# Fitting a nanobody to a SAM domain-containing protein

The chemical problem at this site is a mixed surface. On this SAM domain-containing protein from *Cavenderia fasciculata*, helices and loops set lysines and glutamates close to tryptophans. A binder has to cover greasy rings without stranding the charges beside them.

The target sequence: MYNAKTITEIASQSDFKRWSAKQVKEWATKEVQVREEYAQMLLDNDVDGESIAVFTEADFSKCGIVVAPAKKLYLAVQQLLIKQQQQQQQSLSHHSSSSRVNILSKATI

The starting nanobody: QVQLQESGGGLVQAGGSLRLSCAASGSISDDYSVTWYRQAPGKQREWVATMFPNGYTSYASSVEGRFTLSRDNAKNTVYLQMNSLKPEDTAVYYCNLDDDDEDYWGQGTQVTVSS

Here is the predicted structure of the unmutated complex.
């Protein structure tokens, strides 16, 4: 049984959906590298991790973010979702590939 | 208030490894990010990697797979393990600690990778 408070478990169970709006802004400026003004619009609209997990590109635009950075943010969230799914599967998988379409890379063998 | 001390830089041959440390002292909240930046002569400062408070780590594409962040909470120290070093990794490496709206910087540590 896993101790939920170890550093290793925290890293393997990190969930961007639990980010605060400040953490979302910081991720947007540092990793996604949108302009500060657009990242600030996320914070001004209280956009937290739960929000970006279900945001469409149009939802980013509703925060006042123009077309290109809105698309960058949307695509970056899709990468967070992929990375999170890969982390969940790495601990258990020795299976040869599967026909599962929703997993692009993966599976540690 | 908060003081940051980088260490672990030096000269290493291509393909080698170094581990940088960013040690924080003073009064900090439990909710901080640590970011490594680097700057080569004549170039703009470049983001390298960030460790977020919740344990999420993020890396620039140029270093992903080669560099790894880790943290020792007892020492308030974040480590950057740099493997498979290339001459392009030569730079002064700076750690930045972002504590709410406060922004603290270390003095930088030189990393030189010879070919």

Numbering runs sequentially along each chain, without an antibody scheme, and every swap is in the nanobody. All structures and outcomes here come from computation, not experiment.

At the start, the binder's CDR2 lays Phe52 against target Glu26 and Trp27, and Tyr56 against target Trp19 and Leu80. In CDR3, binder Asp100 pairs with target Lys22.

## Step 1: valine 34 to threonine, threonine 57 to leucine

The predicted consequence of these swaps is stronger binding. Neither position, in CDR1 and CDR2 respectively, touches the target steadily before or after. Elsewhere, binder Phe52 gains contact with target Lys30, and binder Asn54 with target Gln23. The effect may be indirect, and neither swap can be singled out. The pair becomes the running best.

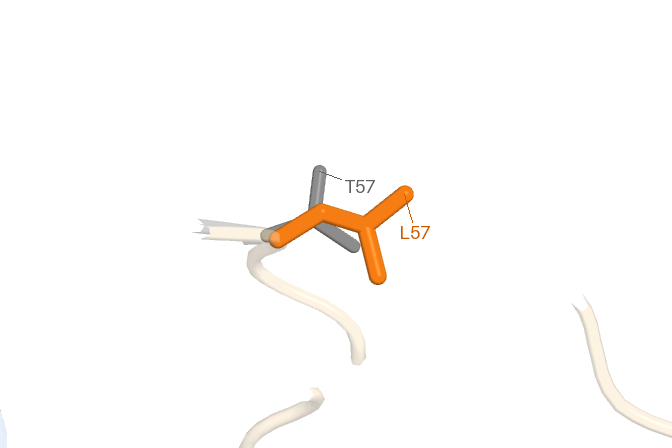
Threonine 57 to leucine, with no target residue near enough to draw; close-ups show old side chains gray, new ones orange and target residues blue. Dashes in these pictures mark polar contacts in a single prediction; some don't hold up in repeat predictions, and the text doesn't count them.

## Step 2: serine 29 to threonine, proline 53 to serine, tyrosine 56 to phenylalanine

According to the model, these swaps increase binding, and the pose shifts. Binder Pro53 only grazed the target, whereas serine hydrogen-bonds to target Glu26 through both side chain and backbone, as proline cannot. Without its hydroxyl, residue 56 loses its bond to target Glu31, leaves Leu80 and rests against Ser14 and Trp19. Position 29 stays out of contact.

In the new pose, binder Phe52 trades target Lys30 for Trp19, the backbone of binder Tyr59 bonds to target Lys83, and binder Ser33 releases target Glu26. All three swaps carry forward, with the credit undivided.

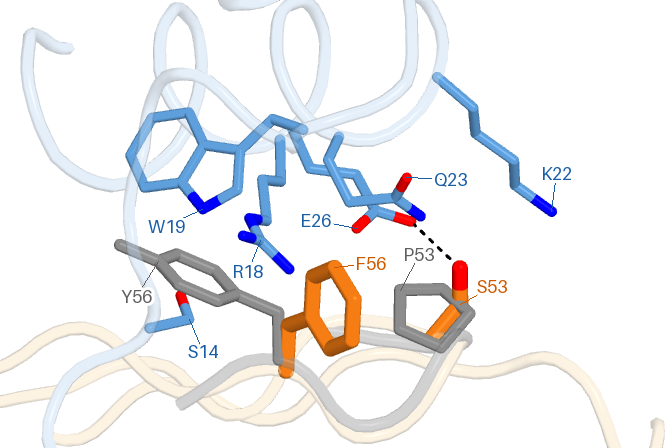
Tyrosine 56 to phenylalanine and proline 53 to serine, with the old binder overlaid on the new pose, near target Ser14, Trp19 and Glu26.

## Step 3: phenylalanine 56 to leucine

If the running best takes this swap, it is expected to bind far less strongly, and the model cannot place it reliably. Leucine is still hydrophobic, so the likely loss is the broad, flat ring that lay against target Ser14 and Trp19. Phenylalanine stays.

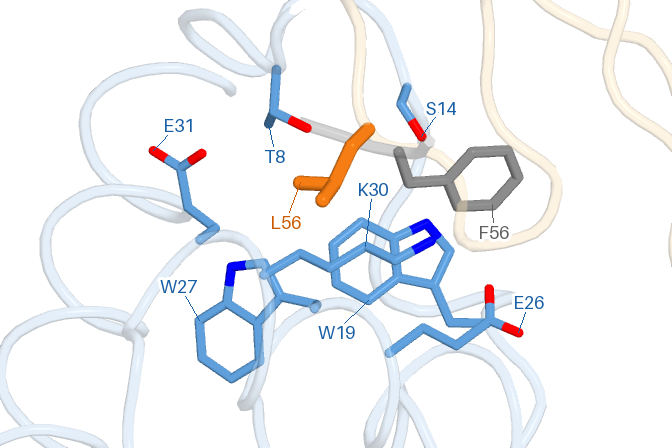
Phenylalanine 56 to leucine, with target residues including Ser14, Trp19 and Trp27.

## Step 4: phenylalanine 52 to aspartate

With this swap, the modelled association seems to deteriorate sharply, leaving no trustworthy pose. Binder Phe52 covers target Trp19, Gln23, Glu26 and Trp27. Aspartate would give up that cover and bring a negative charge near Glu26, and either could hurt. The swap is dropped.

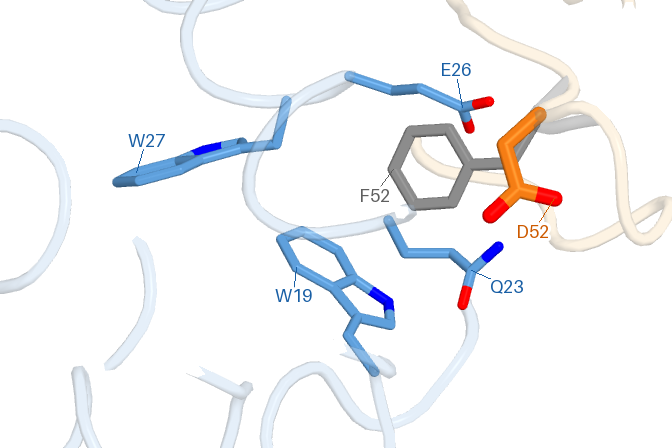
Phenylalanine 52 to aspartate, overlaid on the earlier pose beside target Trp19, Gln23, Glu26 and Trp27.

## Step 5: phenylalanine 52 to valine, aspartate 101 to glutamate

The computed consequence is greatly weakened binding, with no settled pose. Valine is probably too small to span the target's tryptophans. In CDR3, glutamate keeps the charge but lengthens a side chain that pairs with target Lys25 and lies near Glu36. The effects cannot be separated, and neither swap is kept.

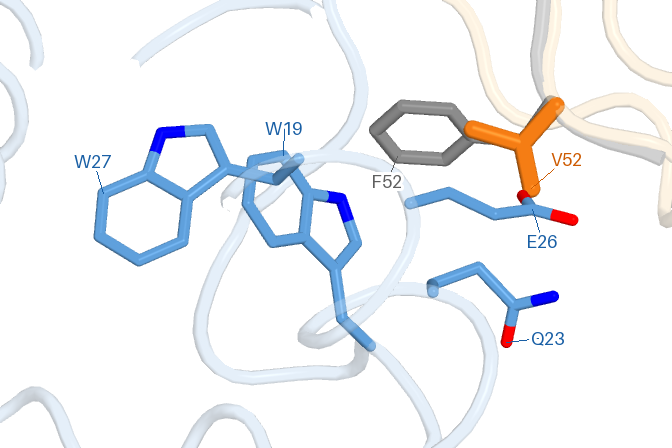
Phenylalanine 52 to valine, overlaid on the earlier pose beside target Trp19, Gln23, Glu26 and Trp27.

## Step 6: asparagine 96 to glutamine

According to the model, this swap greatly decreases binding and leaves the placement uncertain. Binder Asn96, in CDR3, hydrogen-bonds to target Lys30. Glutamine offers the same amide one carbon farther out, which suggests that reach matters here. Asparagine remains.

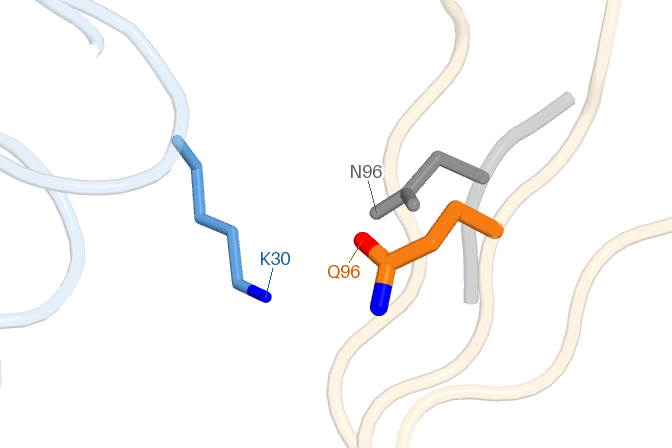
Asparagine 96 to glutamine, beside target Lys30.

## Step 7: serine 33 to threonine, phenylalanine 56 to isoleucine, aspartate 98 to glutamate

Edited this way, the binder is predicted to bind far less strongly, with no dependable pose. Binder Ser33 only brushes target Glu26 and Lys30, while binder Asp98 forms a salt bridge with Lys30. Losing the ring at 56 could be enough, given step 3, but the other swaps may contribute. All are discarded.

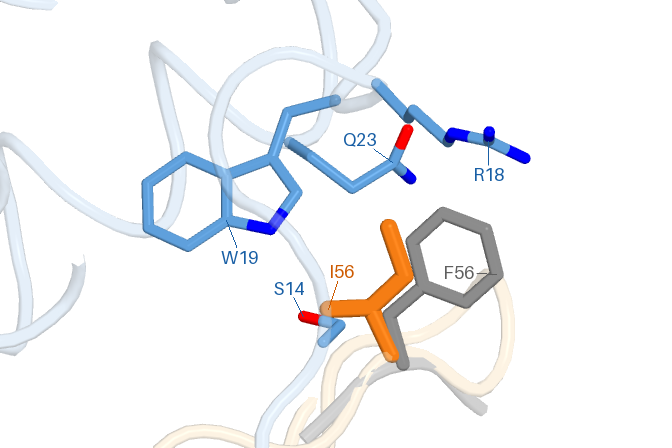
Phenylalanine 56 to isoleucine, overlaid on the earlier pose near target Ser14, Arg18, Trp19 and Gln23.

## Step 8: serine 33 to aspartate

With this CDR1 swap, predicted binding falls steeply and no convincing complex emerges. Serine makes little contact, but it lies near target Glu26 as well as Lys30. Repulsion from the glutamate may outweigh any attraction to the lysine. Serine stays.

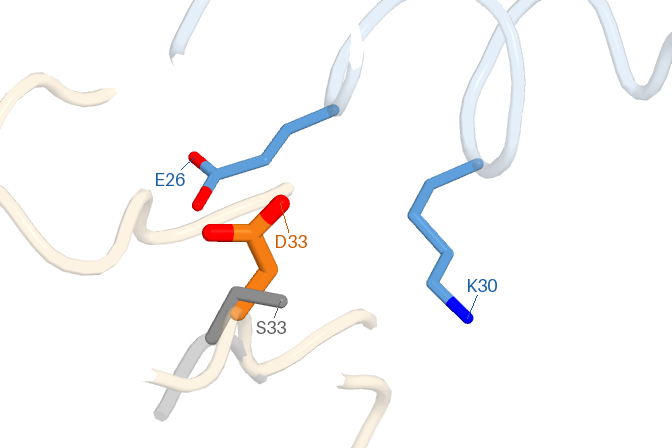
Serine 33 to aspartate, overlaid on the earlier pose beside target Glu26 and Lys30.

## Step 9: threonine 35 to glutamate

The predicted consequence is much weaker binding, with the pose unresolved. Binder Thr35, also in CDR1, just skims target Lys30. An acid might seem a natural partner, but that lysine already has binder Asp98 and Asp103, and another could crowd them. The running best is unchanged.

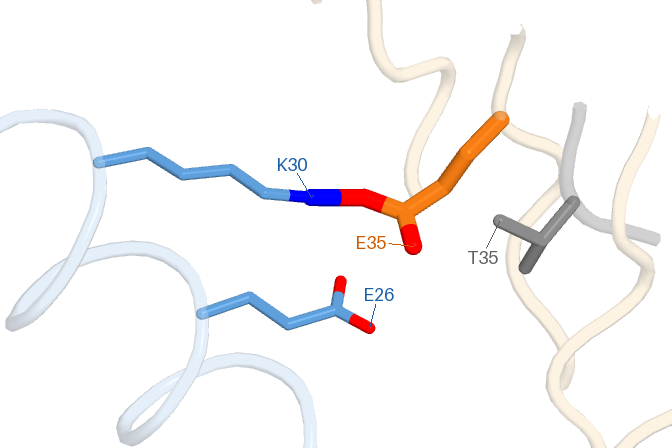
Threonine 35 to glutamate, near target Glu26 and Lys30.

## Step 10: serine 58 to lysine

According to the model, this CDR2 swap decreases binding severely, and no reliable pose is found. Binder Ser58 hydrogen-bonds to target Gln13 and Glu31. Lysine could in principle pair with Glu31, but it is probably too long, and it would bring positive charge near target Lys83. It is set aside.

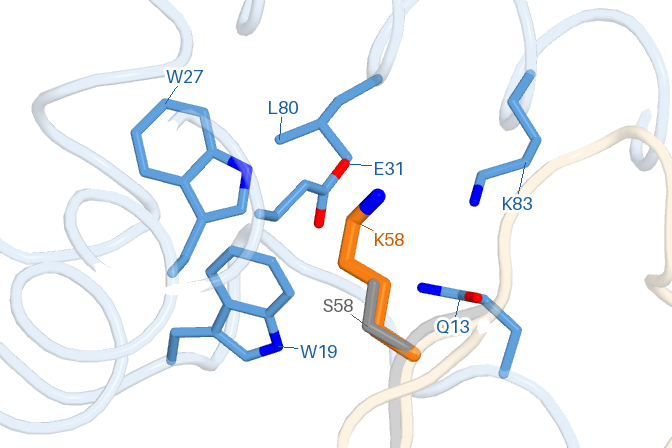
Serine 58 to lysine, overlaid on the earlier pose among target residues including Gln13, Glu31 and Lys83.

## Step 11: serine 33 to threonine, leucine 57 to asparagine, aspartate 98 to glutamate

With these swaps the binder is expected to bind far less strongly, and its position is in doubt. In the running best, Leu57 now rests against target Ala11 and bonds through its backbone to Ser14. Asparagine could keep the backbone bonds but would offer less nonpolar surface. The swaps at 33 and 98 recur from step 7 and could also be responsible. None is kept.

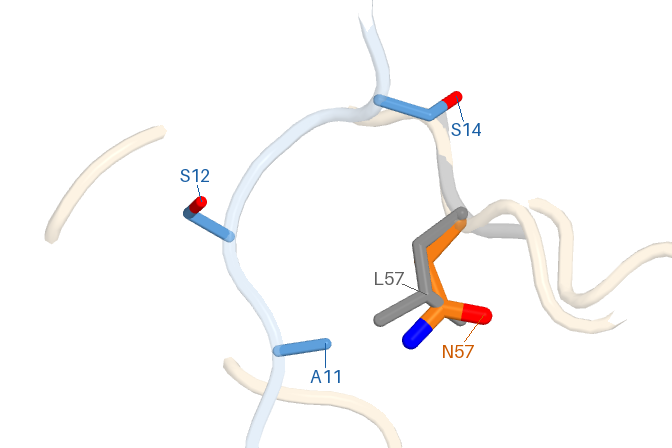
Leucine 57 to asparagine, overlaid on the earlier pose beside target Ala11, Ser12 and Ser14.

## Step 12: threonine 50 to valine, serine 58 to glutamate, aspartate 103 to asparagine

With this trio, the modelled association seems to deteriorate badly, leaving no credible pose. Binder Thr50 has only glancing contact with target Lys30. Glutamate at 58 would face the like charge of target Glu31, and asparagine at 103 would forfeit a salt bridge to Lys30. The blame cannot be apportioned, and the running best stands.

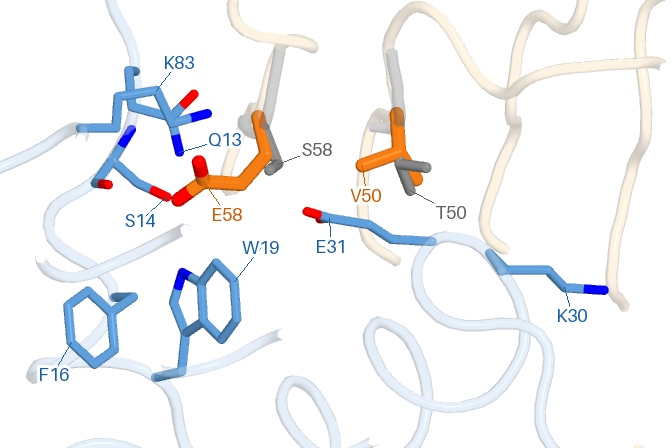
Serine 58 to glutamate and threonine 50 to valine, overlaid on the earlier pose near target Gln13, Lys30, Glu31 and Lys83.

## Step 13: serine 58 to asparagine

The computed consequence is strengthened binding. Asparagine keeps serine's bonds to target Gln13 and Glu31, adds a bond to Lys83 and leans against Trp19. A short, neutral amide both donates and accepts hydrogen bonds, which plausibly suits a spot between opposite charges better than lysine or glutamate does. Although binder Phe52 loses target Trp27 and binder Ser53 loses target Glu26, this becomes the running best.

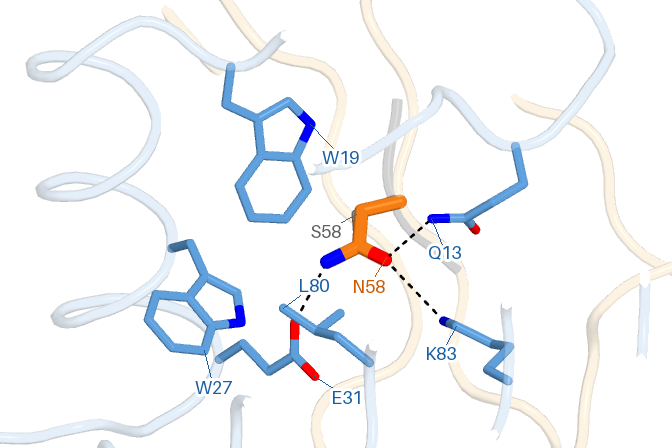
Serine 58 to asparagine, among target residues including Gln13, Trp19, Glu31 and Lys83.

## Step 14: phenylalanine 56 to leucine, alongside Asn58

According to the model, this swap greatly decreases binding, and here there is a pose to inspect. Phenylalanine touches target Ser14, Arg18 and Trp19, while leucine retains only Ser14. Binder Phe52 regains target Trp27 and binder Asn54 meets target Gln23, apparently without compensating. This supports the inference that the ring matters, and Phe56 stays.

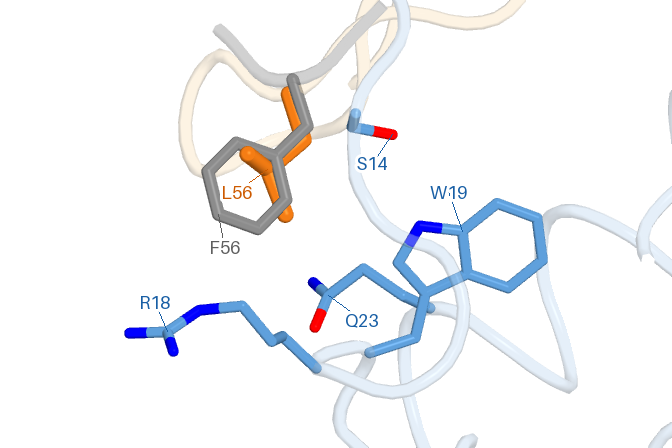
Phenylalanine 56 to leucine, near target Ser14, Arg18, Trp19 and Gln23.

## Step 15: aspartate 98 to tryptophan

If the binder carries this swap, it is predicted to bind far less strongly, with no secure placement. Binder Asp98 lies against target Lys30 and pairs with its charge. Tryptophan removes that salt bridge and adds bulk, and either could explain the loss. Aspartate is retained.

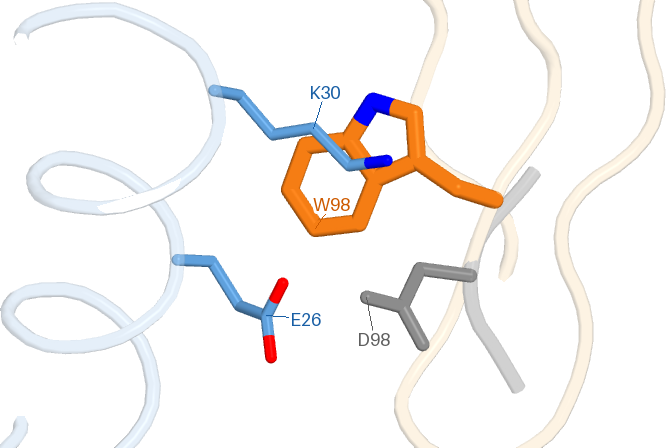
Aspartate 98 to tryptophan, near target Glu26 and Lys30.

## Step 16: aspartate 101 to leucine

With this swap, the modelled association seems to improve. Binder Asp101 paired with target Lys25 but also sat near the like charge of Glu36, whereas leucine makes no steady contact. Meanwhile, binder Phe52 recovers target Trp27, and binder Ser53 bonds to target Gln23 and, through its backbone, Glu26. The benefit probably comes from shedding an awkward charge and letting the interface resettle. The swap is kept.

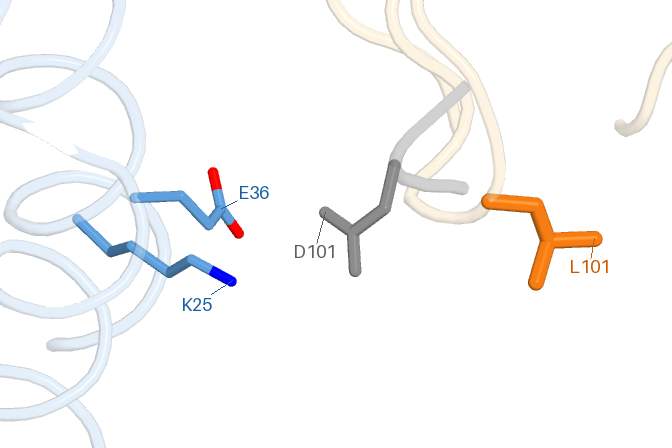
Aspartate 101 to leucine, with target Lys25 and Glu36.

## What this target wants

The best design overall is the one from step 16. It carries Thr29, Thr34, Ser53, Phe56, Leu57, Asn58 and Leu101, has a confidently modelled interface, and is predicted to bind far better than the start.

Its sequence: QVQLQESGGGLVQAGGSLRLSCAASGSITDDYSTTWYRQAPGKQREWVATMFSNGFLNYASSVEGRFTLSRDNAKNTVYLQMNSLKPEDTAVYYCNLDDDLEDYWGQGTQVTVSS

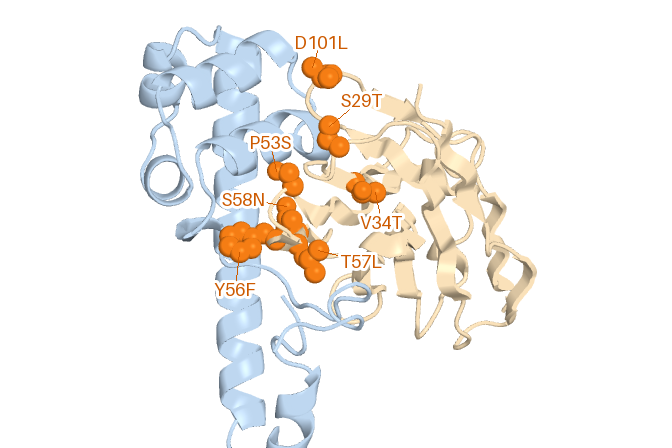
The final complex, with the target pale blue, the binder pale orange and side chains that differ from the start as orange spheres.

The predictions favor an interface carried largely by CDR2. Aromatic rings at binder positions 52 and 56 flank target Trp19, with Phe52 extending to Trp27. Around them, they favor small, neutral hydrogen-bonding side chains: Ser53 toward target Gln23 and Glu26, and Asn58 among target Gln13, Glu31 and Lys83. Binder Leu57 and Tyr59 line the target's loop from Ala11 to Ser14, though their individual contributions are not isolated.

CDR3 supplies the complement to the target's lysines, with Asn96, Asp98 and Asp103 around Lys30, and Asp100 at Lys22. The predictions disfavor shrinking either ring, lengthening residue 96, putting a bulky neutral residue at 98, adding acids at 33 or 35, and placing a long, charged side chain at 58. At 101 they prefer leucine to aspartate, a reminder that a salt bridge may not be worth keeping when a like charge sits next to it.